The starting design was a helical minibinder of 91 residues, set against a secretion system C-terminal sorting domain-containing protein from Flavobacteriaceae. All structures and binding outcomes here were computed, and none was measured.

Target sequence: MIFSGTLGTNTQSESQFAVYPNPASKGYVNITSKVAGAKNVSIFDVLGKQVVKTTLIGDRLDISKLNSGVYIVKIEQGKTSTTKKLVVK

Starting binder sequence: DEAEDIAAFRRLILRAGDPRLKELLIKVNEFFLLHGGSRRWRRALVRAPESELPRIMRAAFEEYEEEYDEMDDDQREAFDEALRAYRRYVQ

Computed backbone of the complex, before any changes:
Amino acid sequence: MIFSGTLGTNTQSESQFAVYPNPASKGYVNITSKVAGAKNVSIFDVLGKQVVKTTLIGDRLDISKLNSGVYIVKIEQGKTSTTKKLVVK
Amino acid sequence: DEAEDIAAFRRLILRAGDPRLKELLIKVNEFFLLHGGSRRWRRALVRAPESELPRIMRAAFEEYEEEYDEMDDDQREAFDEALRAYRRYVQ
């Protein structure tokens, strides 16, 4: 039974993706998925500037060029999409 | 596409001169990024004159409020922050 109020856009099911470490302090994050395959990753700053857009094949994403601050990470794979808050130190 | 809508909304934030309006737009943007499904509202806000922004935002808050109990904790926090900033702006 589906109880999401945003049908087909942002589900409340168990997260398919994980982002760690968070906070990130070493210039990278790992983005993992329960499903094998490439992930489309976008990272935005709080003003909406897209600072990363990539297709991630493995798990490690280089974020060494990002300034410290709060970011929003959007992860897409197949029909699944998740948004995560990321703190960069 | 969604990236273009996000970029247009960023330009709206940057051109806002009133600090309270700028804070409000920033909080609304954070909610839109976390919740998704916000393209229609981003476009409406970007296209409207500044005098219409409070009316459009109120309509958006009323729509999302129907989904509040289904939001996750980060989404609810961002919604509450946006609503507080809205109340400060409209006095």

The binder's first two helices lay around the target loop running from Asp45 to Lys49. On helix 1, Ile6 packed against target Phe44 and Gly48, Arg10 against Leu47, Gly48 and Lys49, and Ile13 against Leu47. On helix 2, Ile26 also met Leu47, and Asn29 hydrogen-bonded to the backbone of Val46. Binder Leu33 and Leu34 rested on the neighbouring strands, both touching Ile72 and Leu33 also reaching Phe44. Salt bridges joined binder Glu2 to target Lys74 and binder Glu30 to target Lys85.

## Trial 1: position 11

The binder with Arg11→Asp was expected to bind about as avidly as the starting design. Neither side chain at this helix 1 position made steady contact with the target, which probably explains why reversing the charge mattered so little. Binder Glu30 picked up packing against target Val46, but the starting design remained the current lead.

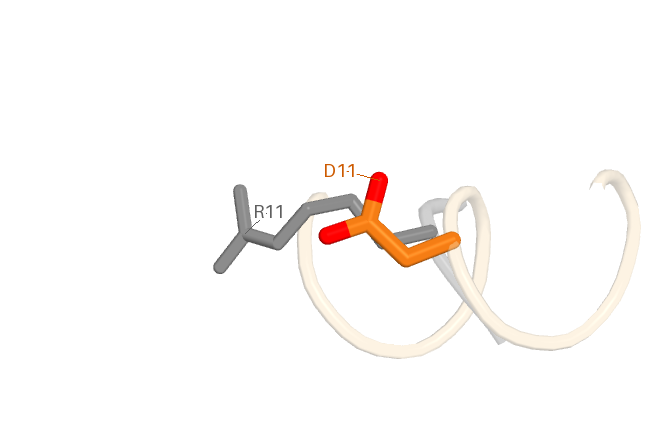
Arg11→Asp, with the old side chain gray and the new one orange; target residues, blue in the close-ups, are too distant to appear here. These views use one predicted model apiece and draw its polar contacts as dashes; a bond that most other predictions lack is treated as absent in the text.

## Trial 2: positions 35 and 71

With His35→Val and Met71→Phe, the predicted hold on the target was neither firmer nor looser than the current lead's. Neither position, one in helix 2 and one in a loop, engaged the target steadily before or after. The pose shifted, bringing binder Glu30 against target Val46 and binder Asp74 against target Lys85, to no evident benefit. Neither change was kept.

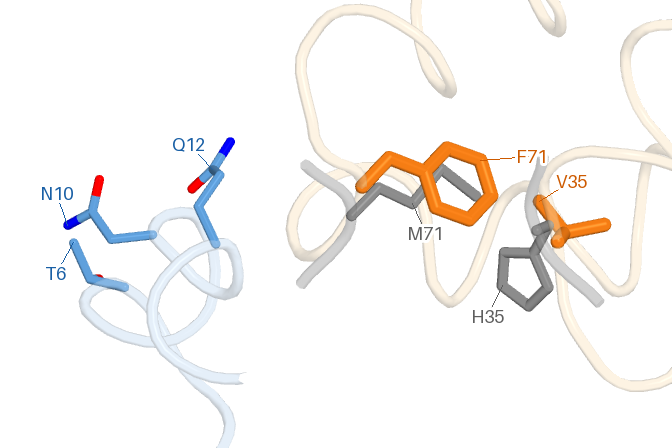
His35→Val and Met71→Phe, with target Thr6, Asn10 and Gln12.

## Trial 3: positions 6, 33 and 34

With Ile6→Met, Leu33→Tyr and Leu34→Ile swapped in, the design ended up a far weaker binder in the prediction. The original side chains had covered target Phe44, Gly48 and Ile72, and the variant found no dependable pose. Reshaping so much of the nonpolar contact probably spoiled the fit, though no single change could be blamed. The set was dropped.

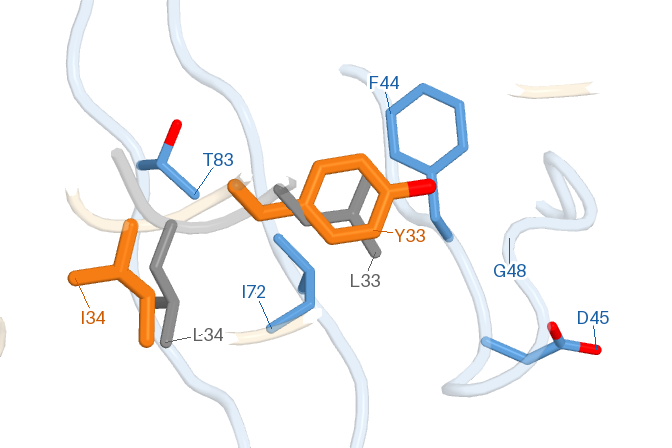
Leu33→Tyr and Leu34→Ile, with target Phe44, Asp45, Gly48, Ile72 and Thr83.

## Trial 4: positions 29 and 33

Asn29→Lys and Leu33→Glu, applied together, yielded a much looser predicted binder, whose placement was uncertain. Asn29 had hydrogen-bonded to the target's Val46 backbone, and Leu33 had packed against Phe44 and Ile72. A carboxylate is costly to bury on such nonpolar side chains, and lysine has a different reach from asparagine. Either could have mattered, and both were discarded.

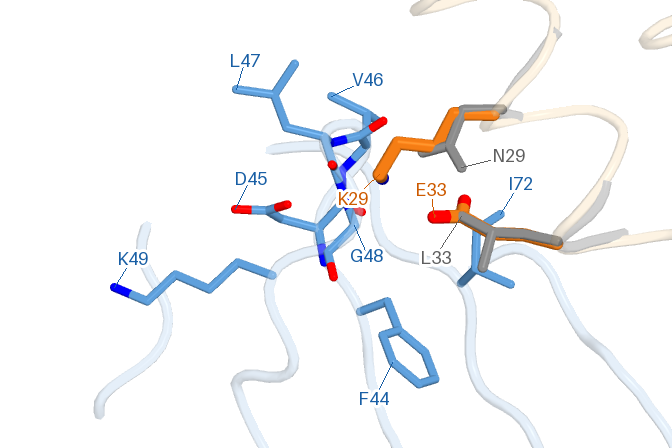
Leu33→Glu and Asn29→Lys laid onto the earlier pose, with target Phe44 through Lys49 and Ile72.

## Trial 5: positions 6, 35 and 84

Computed binding strength for the Ile6→Gln, His35→Ala and Arg84→Ala variant seemed lower than for the current lead. No reliable pose emerged. Of the binder residues replaced, only Ile6 had steadily touched the target, at Phe44 and Gly48. A polar amide on that nonpolar patch was the likeliest cause, although it was not tested alone. The current lead stood.

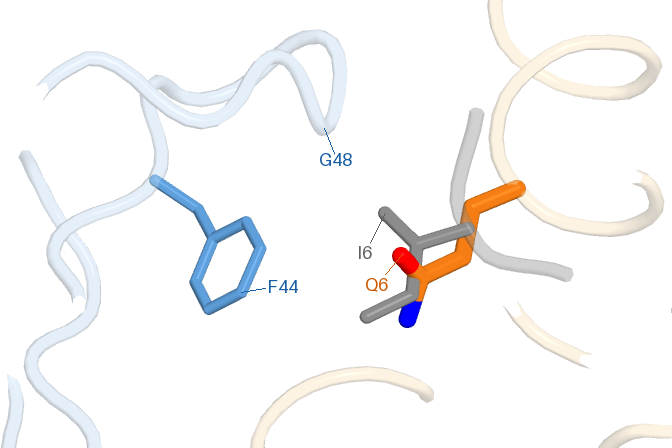
Ile6→Gln, with target Phe44 and Gly48.

## Trial 6: positions 6, 33 and 67

The binder with Ile6→Ala, Leu33→Ile and Glu67→Asp was predicted to bind far less avidly than the current lead. It could not be placed with confidence. Binder Glu67 had made no steady contact, whereas Ile6 and Leu33 had both packed on target Phe44. Alanine's shorter reach and isoleucine's branch beside the backbone may each have uncovered that ring. Nothing was carried forward.

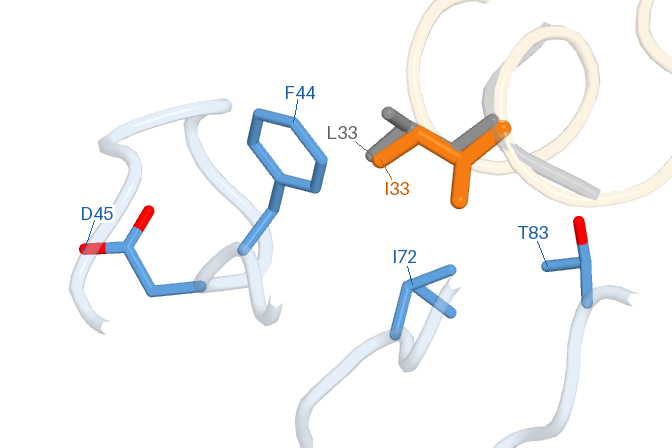
Leu33→Ile laid onto the earlier pose, with target Phe44, Asp45, Ile72 and Thr83.

## Trial 7: positions 2, 10 and 72

Judged against the current lead, the Glu2→Arg, Arg10→Leu and Asp72→Asn variant had a far looser predicted hold. Its pose was unresolved. The first change put a positive charge where glutamate had paired with target Lys74, and the second shortened a side chain that had lain along target Leu47 to Lys49. Binder Asp72 had only grazed target Gln12, so the helix 1 changes were the stronger suspects. The variant was set aside.

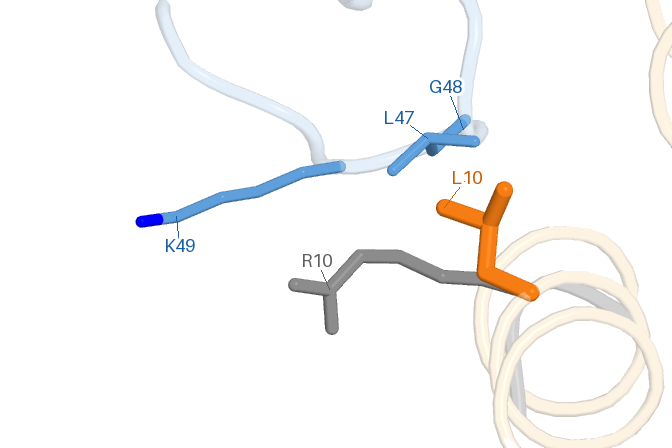
Arg10→Leu laid onto the earlier pose, with target Leu47, Gly48 and Lys49.

## Trial 8: position 33

With Leu33→Met swapped in, the design ended up a far stronger binder in the prediction. Methionine kept leucine's packing on target Phe44 and Ile72, extended it to Val46 and Gly48, and added a backbone hydrogen bond with Lys74. Its longer, unbranched and flexible side chain apparently fitted better between the target's loop and strands.

Elsewhere, binder Glu2 gained packing against target Lys74 and binder Asp74 against target Lys85, while Asn29 lost its hydrogen bond to the target's Val46. Since this was the only change, the gain belonged to Met33, and the variant became the current lead.

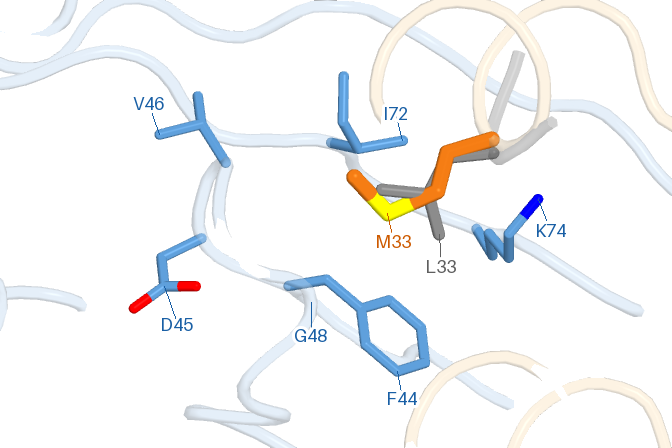
Leu33→Met, with target Phe44, Asp45, Val46, Gly48, Ile72 and Lys74.

## Trial 9: positions 30, 63 and 67

Glu30→Ile, Glu63→Ala and Glu67→Gly, applied to the current lead, yielded a tighter predicted binder. In that lead, Glu30 had only brushed target Val46 and Val70. Isoleucine packed against Val46, giving it a nonpolar partner, and binder Asn29 now hydrogen-bonded to the backbone of both Val46 and Leu47. Positions 63 and 67, on helix 4, had no steady target contact in either form. Ile30 was thus the plausible contributor, but it was not isolated. All three changes passed into the new current lead.

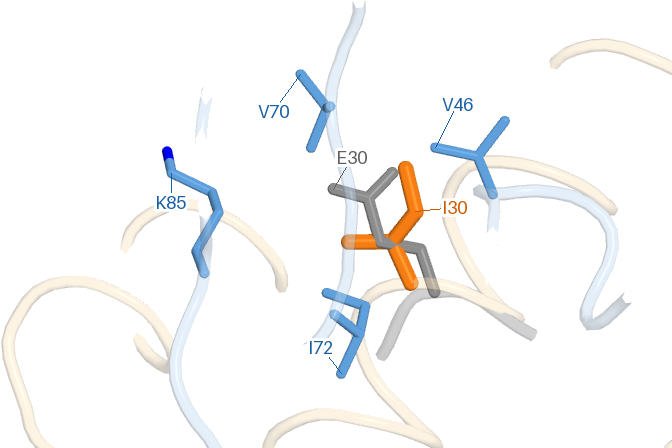
Glu30→Ile, with target Val46, Val70, Ile72 and Lys85.

## Trial 10: positions 26 and 33

Predicted binding strength for the Ile26→Val and Met33→Tyr variant was far lower than for the current lead. The variant had no settled pose. Valine offered less reach toward target Leu47, and tyrosine put a rigid ring where methionine had fitted among Phe44, Val46, Gly48 and Ile72. This trial could not separate the two effects, and neither change was kept.

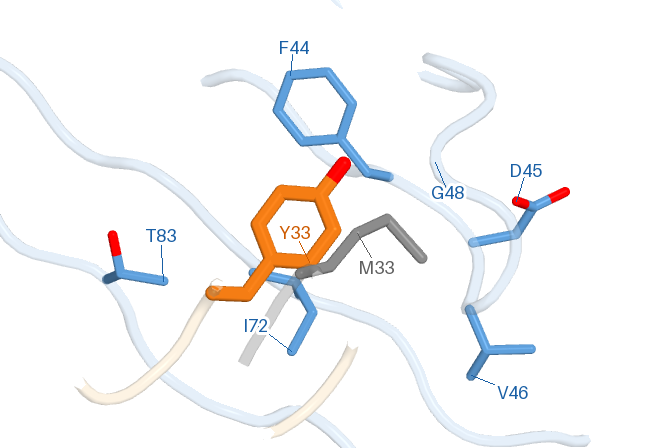
Met33→Tyr, with target Phe44, Asp45, Val46, Gly48, Ile72 and Thr83.

## Trial 11: positions 10 and 34

The binder with Arg10→Thr and Leu34→Ile was expected to bind much less avidly than the current lead. No trustworthy pose was found. Threonine was probably too short to follow arginine along target Leu47, Gly48 and Lys49, and isoleucine altered the shape that had met target Ile72 and Lys85. Both replacements also favor helices less than the originals. The pair was dropped.

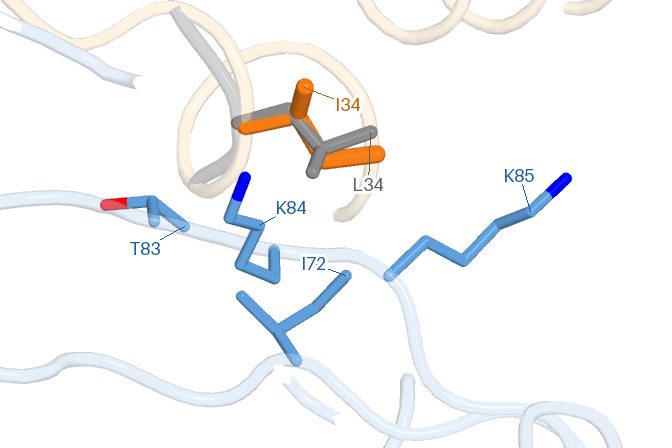
Leu34→Ile laid onto the earlier pose, with target Ile72, Thr83, Lys84 and Lys85.

## Trial 12: position 13

Judged against the current lead, the Ile13→Met variant's modelled hold was far looser. Methionine still packed on target Leu47, but other contacts gave way: binder Arg10 left Lys49, Asn29 lost its hydrogen bond to the Leu47 backbone, and Met33 left Phe44. New contacts from binder Leu34 to target Lys84 and binder Asp74 to the Lys85 backbone did not compensate. The longer side chain may have disturbed how the target loop sat between the helices. Ile13 stayed.

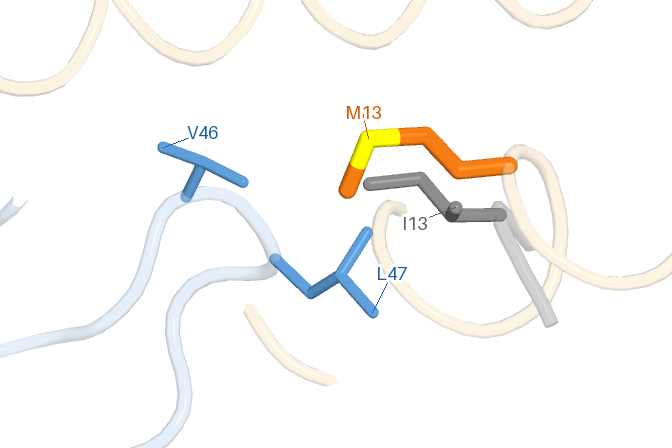
Ile13→Met, with target Val46 and Leu47.

## Trial 13: positions 6, 26 and 72

With Ile6→Ala, Ile26→Ser and Asp72→Asn swapped in, the design ended up a much weaker binder by prediction. The smaller side chains gave up Ile6's contact with target Gly48 and Ile26's with Leu47, while binder position 72 had no steady contact either way. The pose moved, separating binder Arg10 from target Lys49 and costing Met33 both its Phe44 packing and its backbone hydrogen bond with Lys74. The isoleucines may together have braced the target loop, and the current lead was retained.

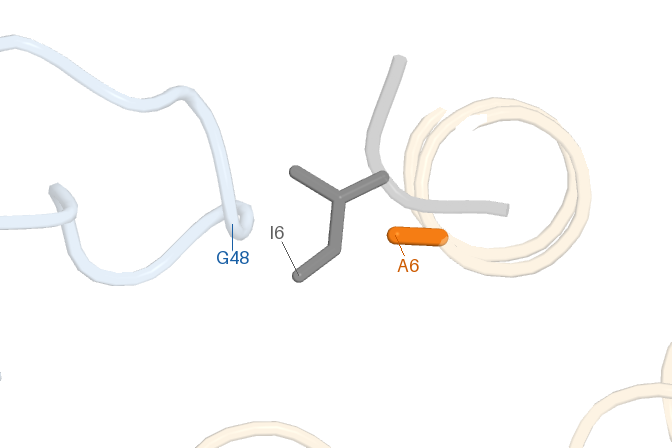
Ile6→Ala, with target Gly48.

## Trial 14: position 33

Met33→Tyr, applied alone, yielded a far looser predicted binder. With no credible pose, nothing could be shown to replace methionine's contacts with target Phe44, Val46, Gly48, Ile72 and Lys74. Tyrosine was therefore enough by itself to produce a loss like that of trial 10. The site seemed to suit a slender nonpolar chain much better than a broad ring bearing a hydroxyl, and Met33 stayed.

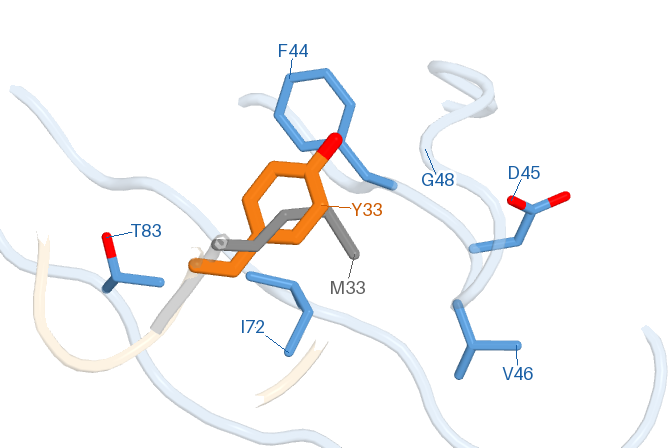
Met33→Tyr, with target Phe44, Asp45, Val46, Gly48, Ile72 and Thr83.

## Trial 15: positions 26 and 34

Computed binding strength for the Ile26→Lys and Leu34→Ile variant seemed lower than for the current lead. Lysine still packed against target Leu47, presumably through its hydrocarbon stem, but binder Ile13 lost contact with that residue. Ile34 kept target Ile72 and no longer reached Lys85. Coverage thinned in both places, so the loss could not be assigned to either change, and neither was adopted.

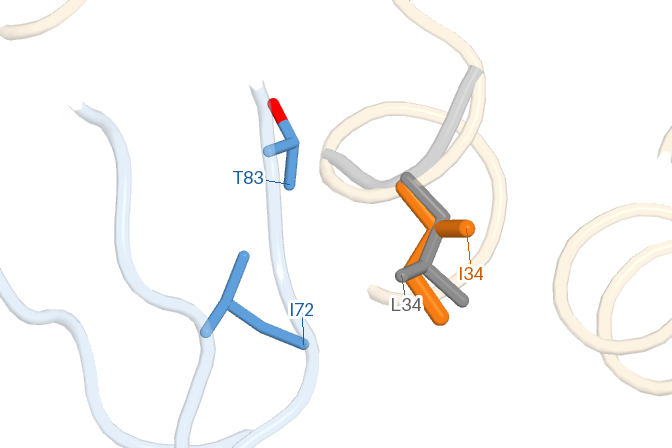
Leu34→Ile, with the old binder laid onto the new pose beside target Ile72 and Thr83.

## Trial 16: positions 71 and 77

The binder with Met71→Phe and Glu77→Pro was predicted to bind more avidly than the current lead. Position 71 made no steady target contact before or after, and proline removed Glu77's salt bridge with target Lys85. Meanwhile, binder Leu34 gained packing on target Lys84, and binder Asp74 hydrogen-bonded to the Lys85 backbone.

Proline early in helix 5 may have helped position Asp74, but the contacts did not fully explain the gain, since the same additions had accompanied a loss in trial 12. Phe71 had brought no benefit in trial 2, though in a different background. Both changes entered the current lead.

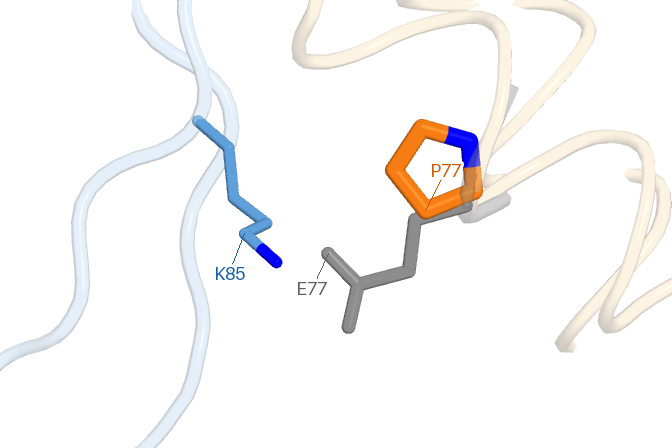
Glu77→Pro, with target Lys85.

## Trial 17: positions 26, 34 and 74

Against the current lead, the Ile26→Pro, Leu34→Phe and Asp74→Gly variant had a far looser predicted hold. Its position on the target was uncertain. Ile26 had packed on target Val46 and Leu47, Leu34 on Ile72 and Thr83 through Lys85, and binder Asp74 had packed and hydrogen-bonded at Lys85. Proline could have distorted helix 2, phenylalanine could have crowded the strands, and glycine removed a side chain outright. None was kept.

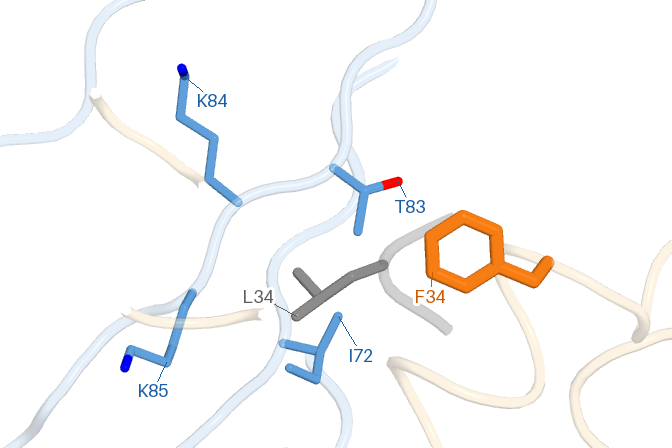
Leu34→Phe laid onto the earlier pose, with target Ile72, Thr83, Lys84 and Lys85.

## What the predictions favored

The best design came from trial 16 and carried Glu30→Ile, Leu33→Met, Glu63→Ala, Glu67→Gly, Met71→Phe and Glu77→Pro. It had a confidently modelled interface and far stronger predicted binding than the starting design.

Final binder sequence: DEAEDIAAFRRLILRAGDPRLKELLIKVNIFFMLHGGSRRWRRALVRAPESELPRIMRAAFEAYEEGYDEFDDDQRPAFDEALRAYRRYVQ

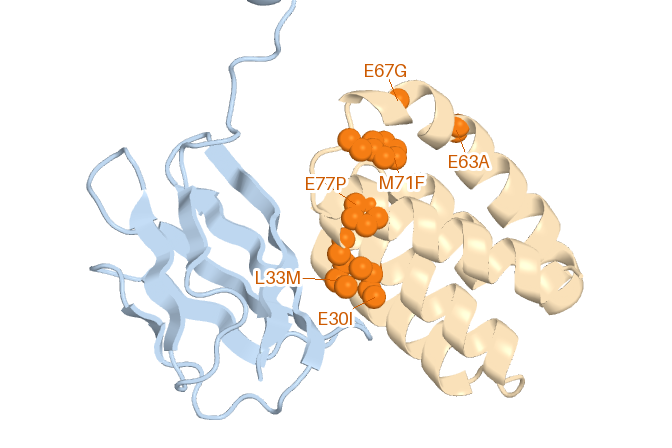
The final complex, with the target pale blue, the binder pale orange and the side chains that differ from the start as orange spheres.

The predictions favored close-fitting nonpolar side chains around the target's Phe44 to Gly48 stretch and Ile72. The clearest preference was for flexible methionine at binder position 33, where it outdid leucine and tyrosine. Isoleucine served at positions 6, 13, 26 and 30, covering target Phe44, Val46, Leu47 and Gly48, while leucine at 34 spanned Ile72 and Thr83 through Lys85. Of these, only positions 13 and 33 were tested alone.

Around that core, the favored binder had a long Arg10 along target Leu47 and Lys49, an Asn29 amide for the loop backbone, an acidic Glu2 facing target Lys74, and Asp74 against target Lys85. Salt bridges to Lys85 appeared dispensable.

The predictions argued most directly against tyrosine at 33 and methionine at 13. On the weaker evidence of combined changes, they also disfavored shortening positions 6, 10 or 26, placing polar or charged groups at 6, 26 or 33, and reshaping Leu34.